The target was a dienelactone hydrolase domain-containing protein from leotiomyceta.

Target sequence: MEQHFSASFSTEPETPTQDYLAKPSGTCCLEGTIHQGEPRGRWETIADVETYVSTPPPGKENGHVLLYFPDVWGMFLNGLLVMDAFADTGYLVLGLDYFRGDPVWKHRKDRHDNTTDPNFDYETWKRKHTAFADEAVPKWVQAVSARYKGDGVKFACVGYCFGAPYVCAELARDTVAIGAFAHPAFLKEHHFENIKKPLLLSCSETDHTFDLSSRRRALDILQQGGKTYHYQLFSGVSHGFALRGDPSDPYQRWVKEQSLEGIIRWFDYWLAQ

Starting minibinder sequence: MTKKEEALIDLRELFDFLRDNPDSEDYIFQRVYFLYLLYRYFSKEEIDAFLDQFDPEDVYNIMNGN

The two are predicted to dock like this:
Amino acid sequence: MEQHFSASFSTEPETPTQDYLAKPSGTCCLEGTIHQGEPRGRWETIADVETYVSTPPPGKENGHVLLYFPDVWGMFLNGLLVMDAFADTGYLVLGLDYFRGDPVWKHRKDRHDNTTDPNFDYETWKRKHTAFADEAVPKWVQAVSARYKGDGVKFACVGYCFGAPYVCAELARDTVAIGAFAHPAFLKEHHFENIKKPLLLSCSETDHTFDLSSRRRALDILQQGGKTYHYQLFSGVSHGFALRGDPSDPYQRWVKEQSLEGIIRWFDYWLAQ
Amino acid sequence: MTKKEEALIDLRELFDFLRDNPDSEDYIFQRVYFLYLLYRYFSKEEIDAFLDQFDPEDVYNIMNGN
């Protein structure tokens, strides 16, 4: 109740959610655990956006590029480690900071205040960063593509929560050959209607942003449109399971690993075709 | 001041906060910011040198999430 109280008194969405199939991020999207490890990638600016680059181990390169679209936590440790894990399987991985150093967790009243800033306007924050990301992601994808294109090079993309619309948008375009998202947010019916490339949906049974009726509707759209897709559904976990689940819980650790491995196998299969 | 110099000032303040406030409701967000600055602006060698200034038990707790 008290952690819910401190999170909930600014959390009622002011933006109508009835147009969404996967709803905009809520306060439950701000919960999770920080994982352990040392990121091994590097940072550079591409198309005016700070970008984390993780390279595969020498001799392990598969020749392909993976584009990573972060959740509202942005470029936090867990995200960097996930990008490194994809790179360990052979992909050159690039993730962009479309929050431009202003991820949701920076908003507090005082460094020593035990509560989130009560004047933080989460709805305005979401609109601001969606507006930038909508414009920046296509430019960034084109810049990355131009830099790394070559004989036999293919592009995949993966997105988490906030990043899911950018997966769907790129799958409706020509640069990216395959995509996946996990615990999505900010999706409308047209995101599913418009894809032209294979999509993996990694989902939890309990998810405020993407509940049972929404998942059923998404699958109906994909099936009626003759789309190529893979649908994973994990019981006993909730929104954020792929990035922010508790690794000390063996089941949550297993689910996170299965989500990641499933996405890698999806990419490996289709990029070989 | 450079972004790296600003980050170093913030890292010292964040370390003190995390050490002194392990039960804070804001602990997770402050630790996220600490780790973000650490891995965004500093090399492994610089991180090791920075952390060597502090009590090893405090470093262990903060780097592993107490």
């Amino acid at each position: 109740m008290e952690q819910h109280f401190s999170a909930s008194f600014s959390t009622e969405p002011e933006t109508p959610t009835q147009d969404y199939l996967a709803k905009p991020s809520g306060t439950c999207c701000l919960e999770g655990t920080i994982h352990q490890g040392e990121p091994r990638g590097r940072w550079e600016t591409i198309a005016d956006v700070e970008t984390y680059v993780s390279t595969p181990p020498p001799g392990k390169e598969n020749g392909h590029v993976l584009l990573y679209f972060p959740d509202v936590w942005g470029m936090f440790l867990n995200g960097l480690l996930v990008m490194d894990a994809f790179a360990d399987t052979g992909y050159l991985v690039l993730g962009l900071d479309y929050f431009r150093g202003d991820p949701v967790w920076k908003h507090r009243k005082d460094r020593h205040d035990n509560t989130t800033d009560p004047n933080f306007d989460y709805e305005t924050w979401k609109r601001k960063h969606t507006a930038f990301a909508d414009e920046a992601v296509p430019k960034w994808v084109q810049a990355v593509s131009a830099r790394y294109k070559g004989d036999g090079v293919k592009f995949a993309c993966v997105g988490y929560c906030f990043g899911a619309p950018y997966v769907c948008a790129e799958l409706a375009r020509d640069t990216v050959a395959i995509g996946a998202f996990a615990h999505p947010a900010f999706l409308k019916e047209h995101h599913f209607e418009n894809i032209k490339k294979p999509l993996l949906l990694s989902c939890s049974e309990t998810d405020h942003t993407f509940d049972l009726s929404s998942r059923r509707r998404a699958l109906d759209i994909l099936q009626q449109g003759g789309k190529t897709y893979h649908y994973q559904l994990f019981s006993g976990v909730s929104h954020g399971f792929a990035l922010r689940g508790d690794p000390s819980d063996p089941y949550q650790r297993w689910v996170k690993e299965q989500s990641l491995e499933g996405i890698i196998r999806w990419f490996d299969y289709w990029l070989a075709q | 001041m450079t972004k790296k110099e600003e980050a170093l000032i913030d890292l010292r303040e964040l370390f003190d906060f995390l050490r002194d406030n392990p039960d804070s409701e804001d602990y997770i967000f402050q630790r996220v910011y600490f780790l973000y600055l650490l891995y965004r602006y500093f090399s492994k060698e610089e991180i090791d040198a920075f952390l060597d200034q502090f009590d090893p038990e405090d470093v262990y707790n903060i780097m592993n999430g107490n």

The structures and binding effects described here, however plausible, were all computed and were never measured.

The first step made the swap D26E in helix 2 of the binder, and the variant was predicted to bind the target about as well as the starting design. D26 had rested against target N114, whereas the longer glutamate found no lasting partner. That contact therefore seemed to matter little, and the starting design remained the current lead.

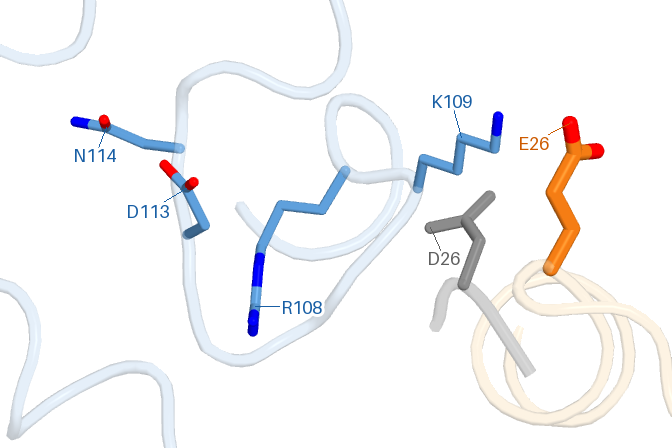
The binder swap D26E, with the old side chain in gray, the new one in orange, and target R108, K109, D113 and N114 in blue. Each close-up shows one of several predicted models, with close polar atoms joined by dashes; a bond that most other predictions lack is treated as absent in the text.

Computationally, the binder carrying D26A and F29Y, both in helix 2, bound more favorably than the current lead. A26 still touched target N114, while Y29 kept the phenylalanine's contact with target W105 and also reached R108. Elsewhere, binder Q30 gained packing against target R111, and binder R40 against target E50. Tyrosine's polar tip may suit a site bordered by arginine, although the gain could not be assigned to either swap. Both were carried forward.

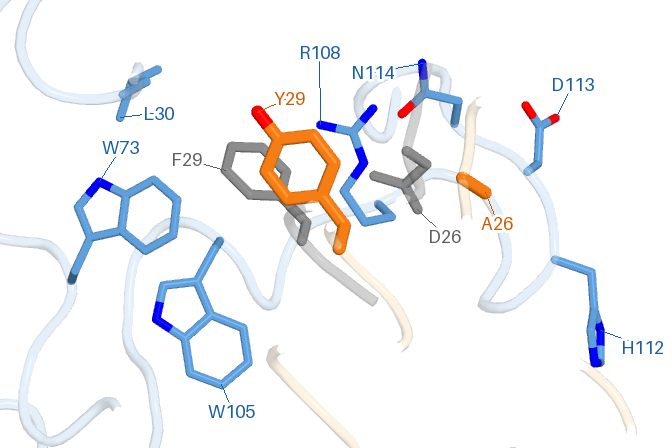
F29Y and D26A, shown with target residues including W73, W105, R108 and N114.

Carrying R40K in helix 2 and K44F in helix 3, the modelled complex appeared far less stable than that of the current lead. Binder R40 had lain against target W43 and formed a salt bridge with E50, and binder K44 had paired with target E38. The variant could not be placed reliably on the target. Disturbing both charge pairs was a likely cause, and neither swap was kept.

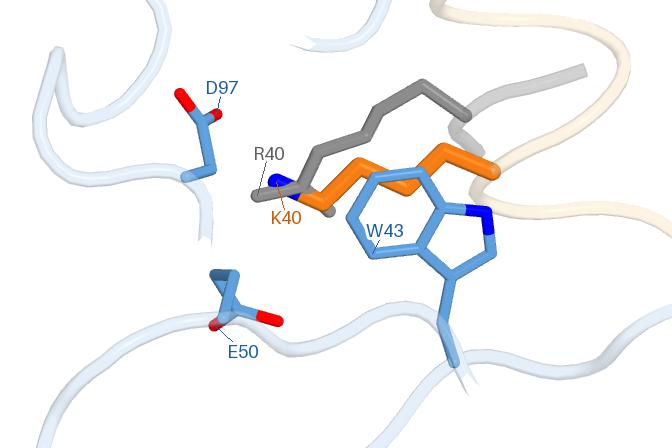
The site of R40K, with target W43, E50 and D97.

With the swap Y36N in helix 2, the design fell far short of the current lead in predicted binding. Y36 had packed against target W105, and with asparagine no dependable binding arrangement emerged. A short polar amide probably could not replace the broad ring surface offered to the tryptophan, and Y36 was retained.

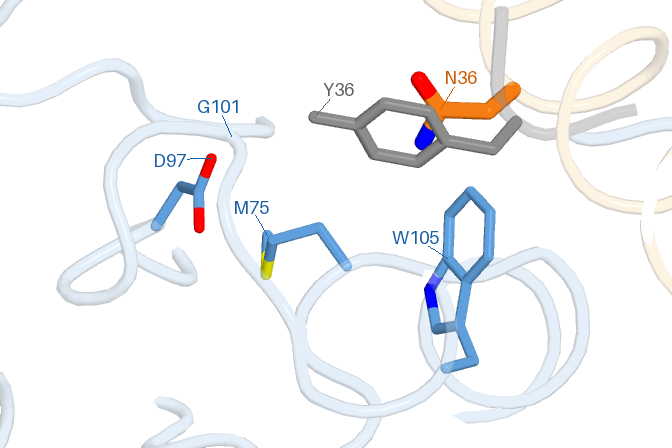
The site of Y36N, with target M75, D97, G101 and W105.

The L35V variant, also altered in helix 2, was predicted to bind the target much worse than the current lead. L35 had only grazed target I34 and L77. Valine packed against L77, and new contacts appeared between binder L14 and target R111 and between binder Y39 and target E38. These contacts did not explain the loss. The swap was dropped.

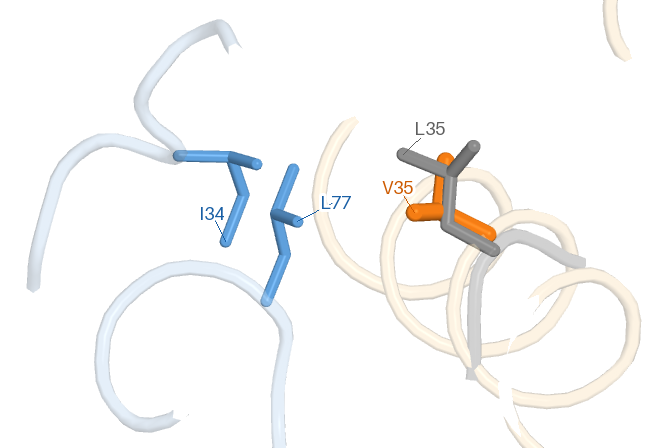
L35V beside target I34 and L77.

In the calculations, the binder carrying A26K bound less favorably than the current lead. Lysine kept the contact with target N114, but binder F17 came away from target H112, and binder Q30 lost its packing against target R111. A positive charge may have been unwelcome near a stretch of the target that included R108, K109 and R111. A26 stayed in place.

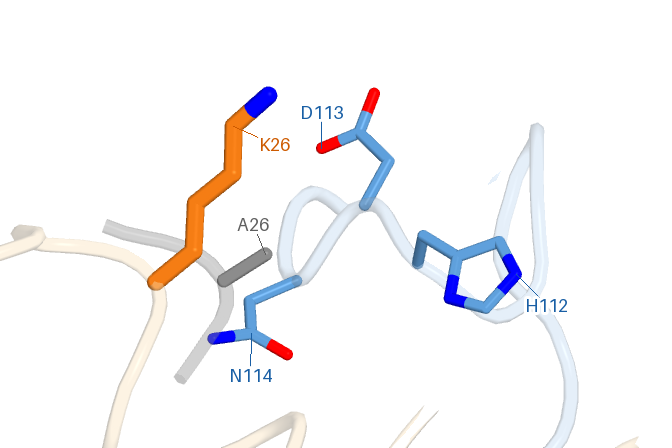
A26K beside target H112, D113 and N114.

With K44Y in helix 3, the predicted complex looked much less stable than that of the current lead. Tyrosine gave up the salt bridge to target E38, instead leaning on that residue and hydrogen bonding to the backbone of target P39. The binder shifted, losing the salt bridges from its D10 and E13 to target R111 and the contact from its F17 to target H112. The new interactions apparently did not make up for the missing charge, and the swap was discarded.

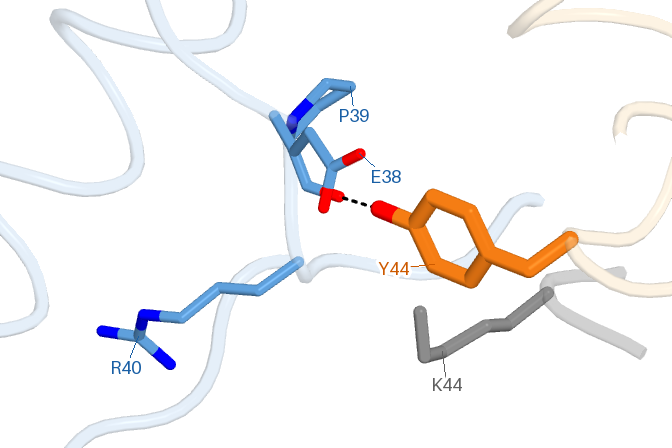
K44Y with the target's E38, P39 and R40.

The next step combined Q30E and Y36L in helix 2, and this pair underperformed the current lead by a wide predicted margin. Binder Q30 had packed against target R111 and hydrogen bonded to its backbone, while binder Y36 had met target W105. The variant had no well-defined position on the target. Glutamate lacks glutamine's hydrogen-bond donor and leucine lacks an aromatic ring, so either could have contributed. Neither was adopted.

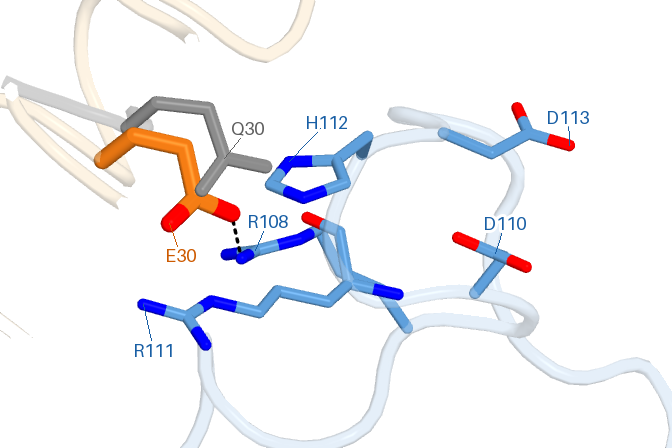
The site of Q30E, with target R108, D110, R111, H112 and D113.

The variant with R40Y and K44R was expected to bind the target worse than the current lead. Binder R44 preserved the salt bridge to target E38. Binder Y40 stayed against target W43 and gained packing and a hydrogen bond with D97, but the salt bridge to E50 was gone. That missing charge pair seemed the likelier cause, though the swaps were not separated. The current lead was unchanged.

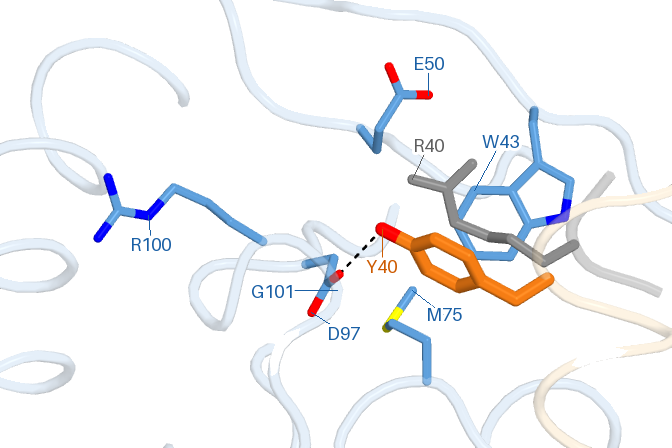
R40Y among target residues including W43, E50 and D97.

As modelled, the binder carrying R40Q bound far less favorably than the current lead. Where arginine had engaged W43 and E50 on the target's strands, glutamine left the binder without a reliable placement. Being shorter and neutral, it could form no salt bridge and presumably covered less of the tryptophan. R40 was retained.

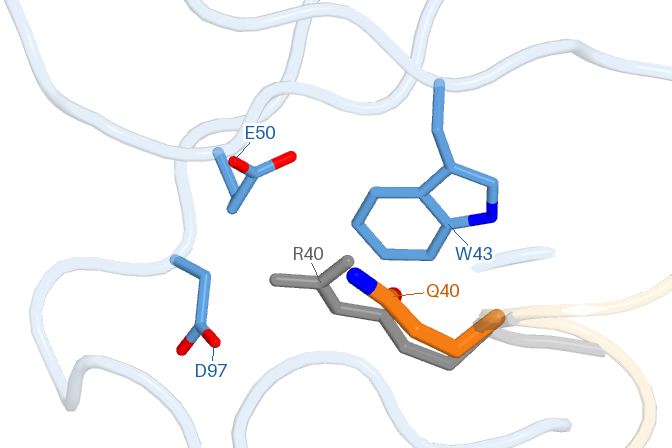
The site of R40Q, with target W43, E50 and D97.

Carrying Y36L alone, the computed complex appeared far less stable than that of the current lead. With the ring that had met target W105 removed, no convincing bound arrangement was found, and the swap was rejected. Y36L was thus damaging even without Q30E, whose own effect remained unknown. Since leucine and asparagine both fared badly, the site seemed to need tyrosine's ring, its hydroxyl or both.

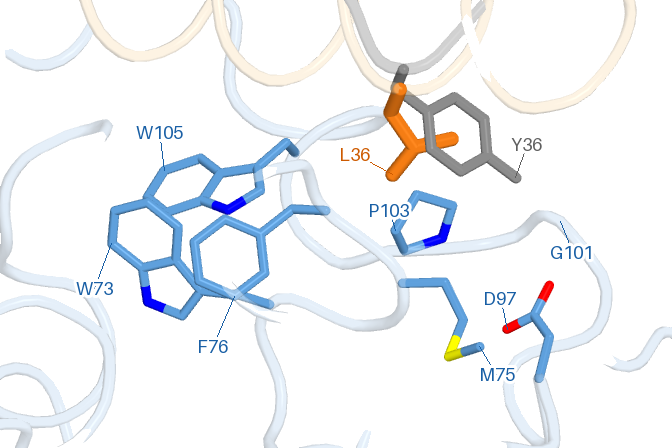
The site of Y36L, with target residues including M75, D97, G101 and W105.

For Y39M in helix 2, predicted binding stood far below that of the current lead. Binder Y39 had nestled against target P39 and L77 and made a backbone hydrogen bond with W43. The methionine variant could not be positioned with confidence. Because methionine has the same backbone groups, the loss more probably reflected the exchange of a rigid ring for a flexible chain. Y39 was kept.

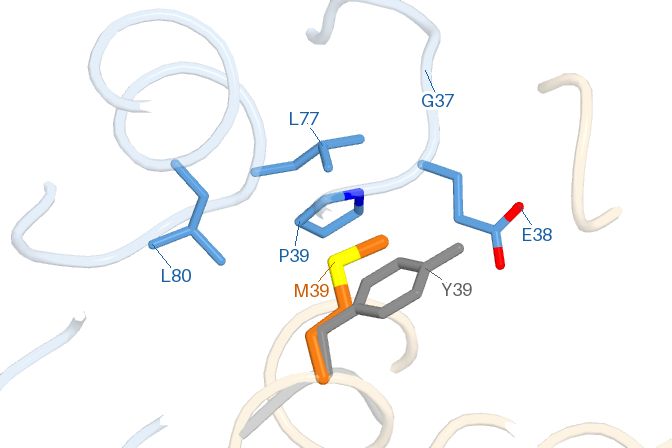
The Y39M variant laid onto the earlier design's pose, with target G37, E38, P39, L77 and L80.

The V32A variant, changed in helix 2, was predicted to bind the target better than the current lead. Valine had contacted target I34, W73 and W105, and alanine kept the tryptophans as the binder shifted. Binder I28 gained packing against target T33, I34 and W73, while binder F17 lost target H112 and binder Q30 lost its packing and hydrogen bond with target R111. The smaller side chain may have let the helix settle more snugly on this largely nonpolar patch. This variant became the current lead.

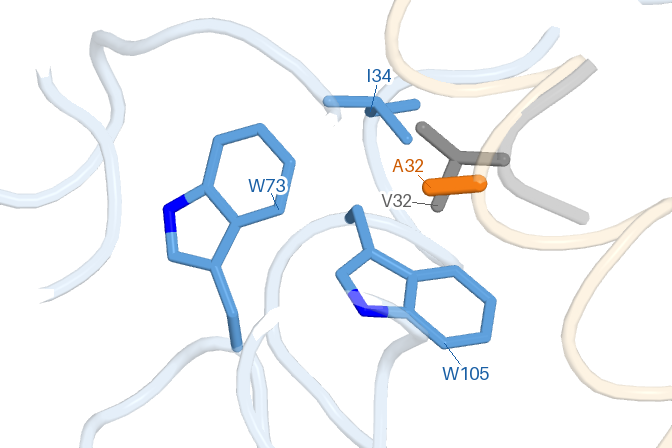
V32A with target I34, W73 and W105.

Computationally, the binder carrying Y29F and R40D bound much less favorably than the current lead. Binder Y29 had by then been hydrogen bonding to the backbone of target L30 and packing against W73, W105 and R108, while binder R40 still held target W43 and E50. No trustworthy placement was found for the variant. Phenylalanine removed the hydroxyl, and aspartate would probably repel E50, but their shares of the loss could not be distinguished. Both were dropped.

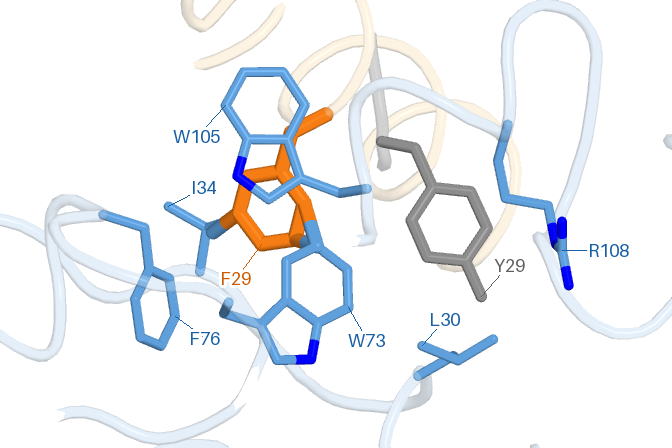
The site of Y29F, with target residues including L30, W73, W105 and R108.

With A26L, the modelled complex appeared about as stable as that of the current lead. Alanine had only brushed target R108 and K109, whereas leucine packed against R108 and N114. Extra nonpolar surface seemed to earn little against these polar residues, and the current lead kept A26.

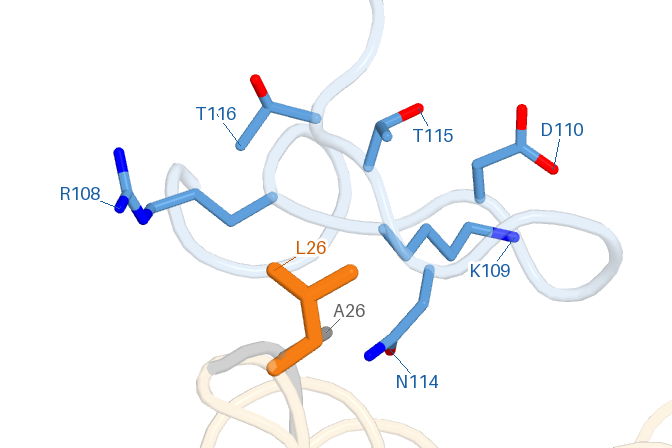
A26L near target residues including R108, K109 and N114.

The swap R40S left the design far behind the current lead in predicted binding. Once again, removing the arginine that lay on target W43 and paired with E50 left the binding position unresolved. Serine offered neither the reach nor the charge, which probably accounted for the result, and it was not taken forward.

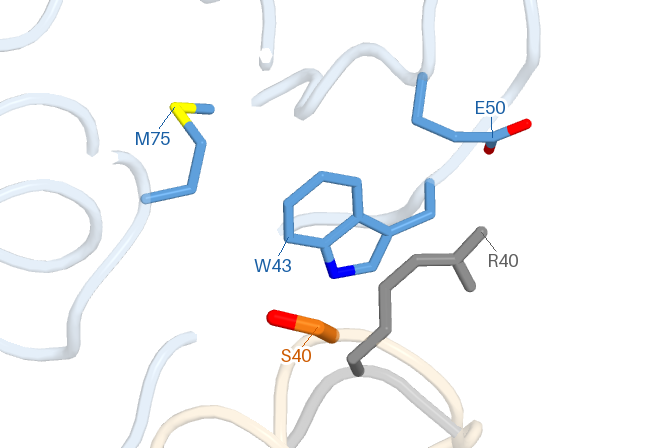
The site of R40S, with target W43, E50 and M75.

The D10A variant, altered in helix 1, was predicted to bind the target better than the current lead. Binder D10 had formed a salt bridge with target R111 in the starting design, but by this step it had no persistent partner on the target, and neither did alanine. The contacts therefore did not explain the gain, although alanine's preference for helices may have helped. The swap was kept.

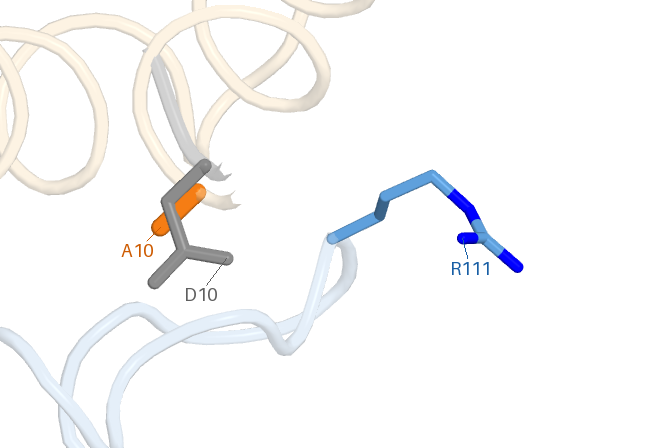
D10A, shown with target R111.

The best design overall carried D10A, D26A, F29Y and V32A, and was predicted to bind far better than the starting design, with a confidently modelled interface.

Final sequence: MTKKEEALIALRELFDFLRDNPDSEAYIYQRAYFLYLLYRYFSKEEIDAFLDQFDPEDVYNIMNGN

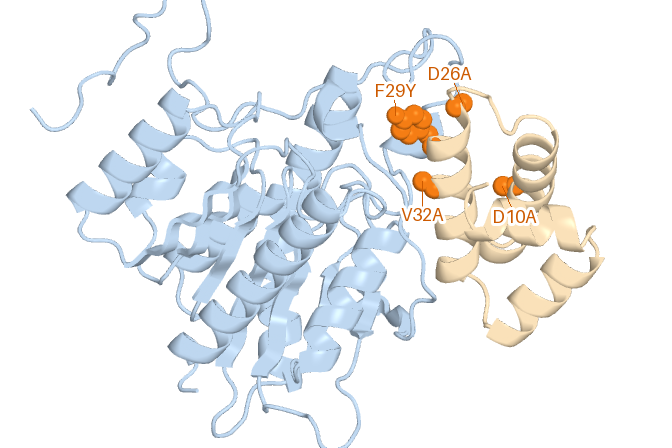
The whole final complex, with the target in pale blue, the binder in pale orange and the side chains that differ from the start as orange spheres.

The predictions favored a binder that met this target mainly through helix 2, with aromatic residues around a small one. Alanine was preferred to valine at position 32, facing target I34, W73 and W105, while binder I28 and R31 also covered I34. Tyrosine suited position 36, which finally lay against target M75 and G101 and hydrogen bonded to D97, and position 39, against target P39 and L77. Binder Y29 joined aromatic packing to a hydrogen bond with the backbone of target L30, though its benefit was never isolated. Contacts from binder Y33 to target K106 and from the backbone of binder N64 to target Q36 were present but untested.

The predictions also favored positive charges opposite the target's glutamates: arginine at binder position 40, for E50 and W43, and lysine at 44, for E38. Alanine served at positions 10 and 26, and leucine was tolerated at 26. The changes to avoid, by the same predictions, were removing the charge at 40 or 44, replacing the tyrosine at 36 or 39 with a nonaromatic residue, placing lysine at 26, and shortening L35 to valine despite its slight contact with the target.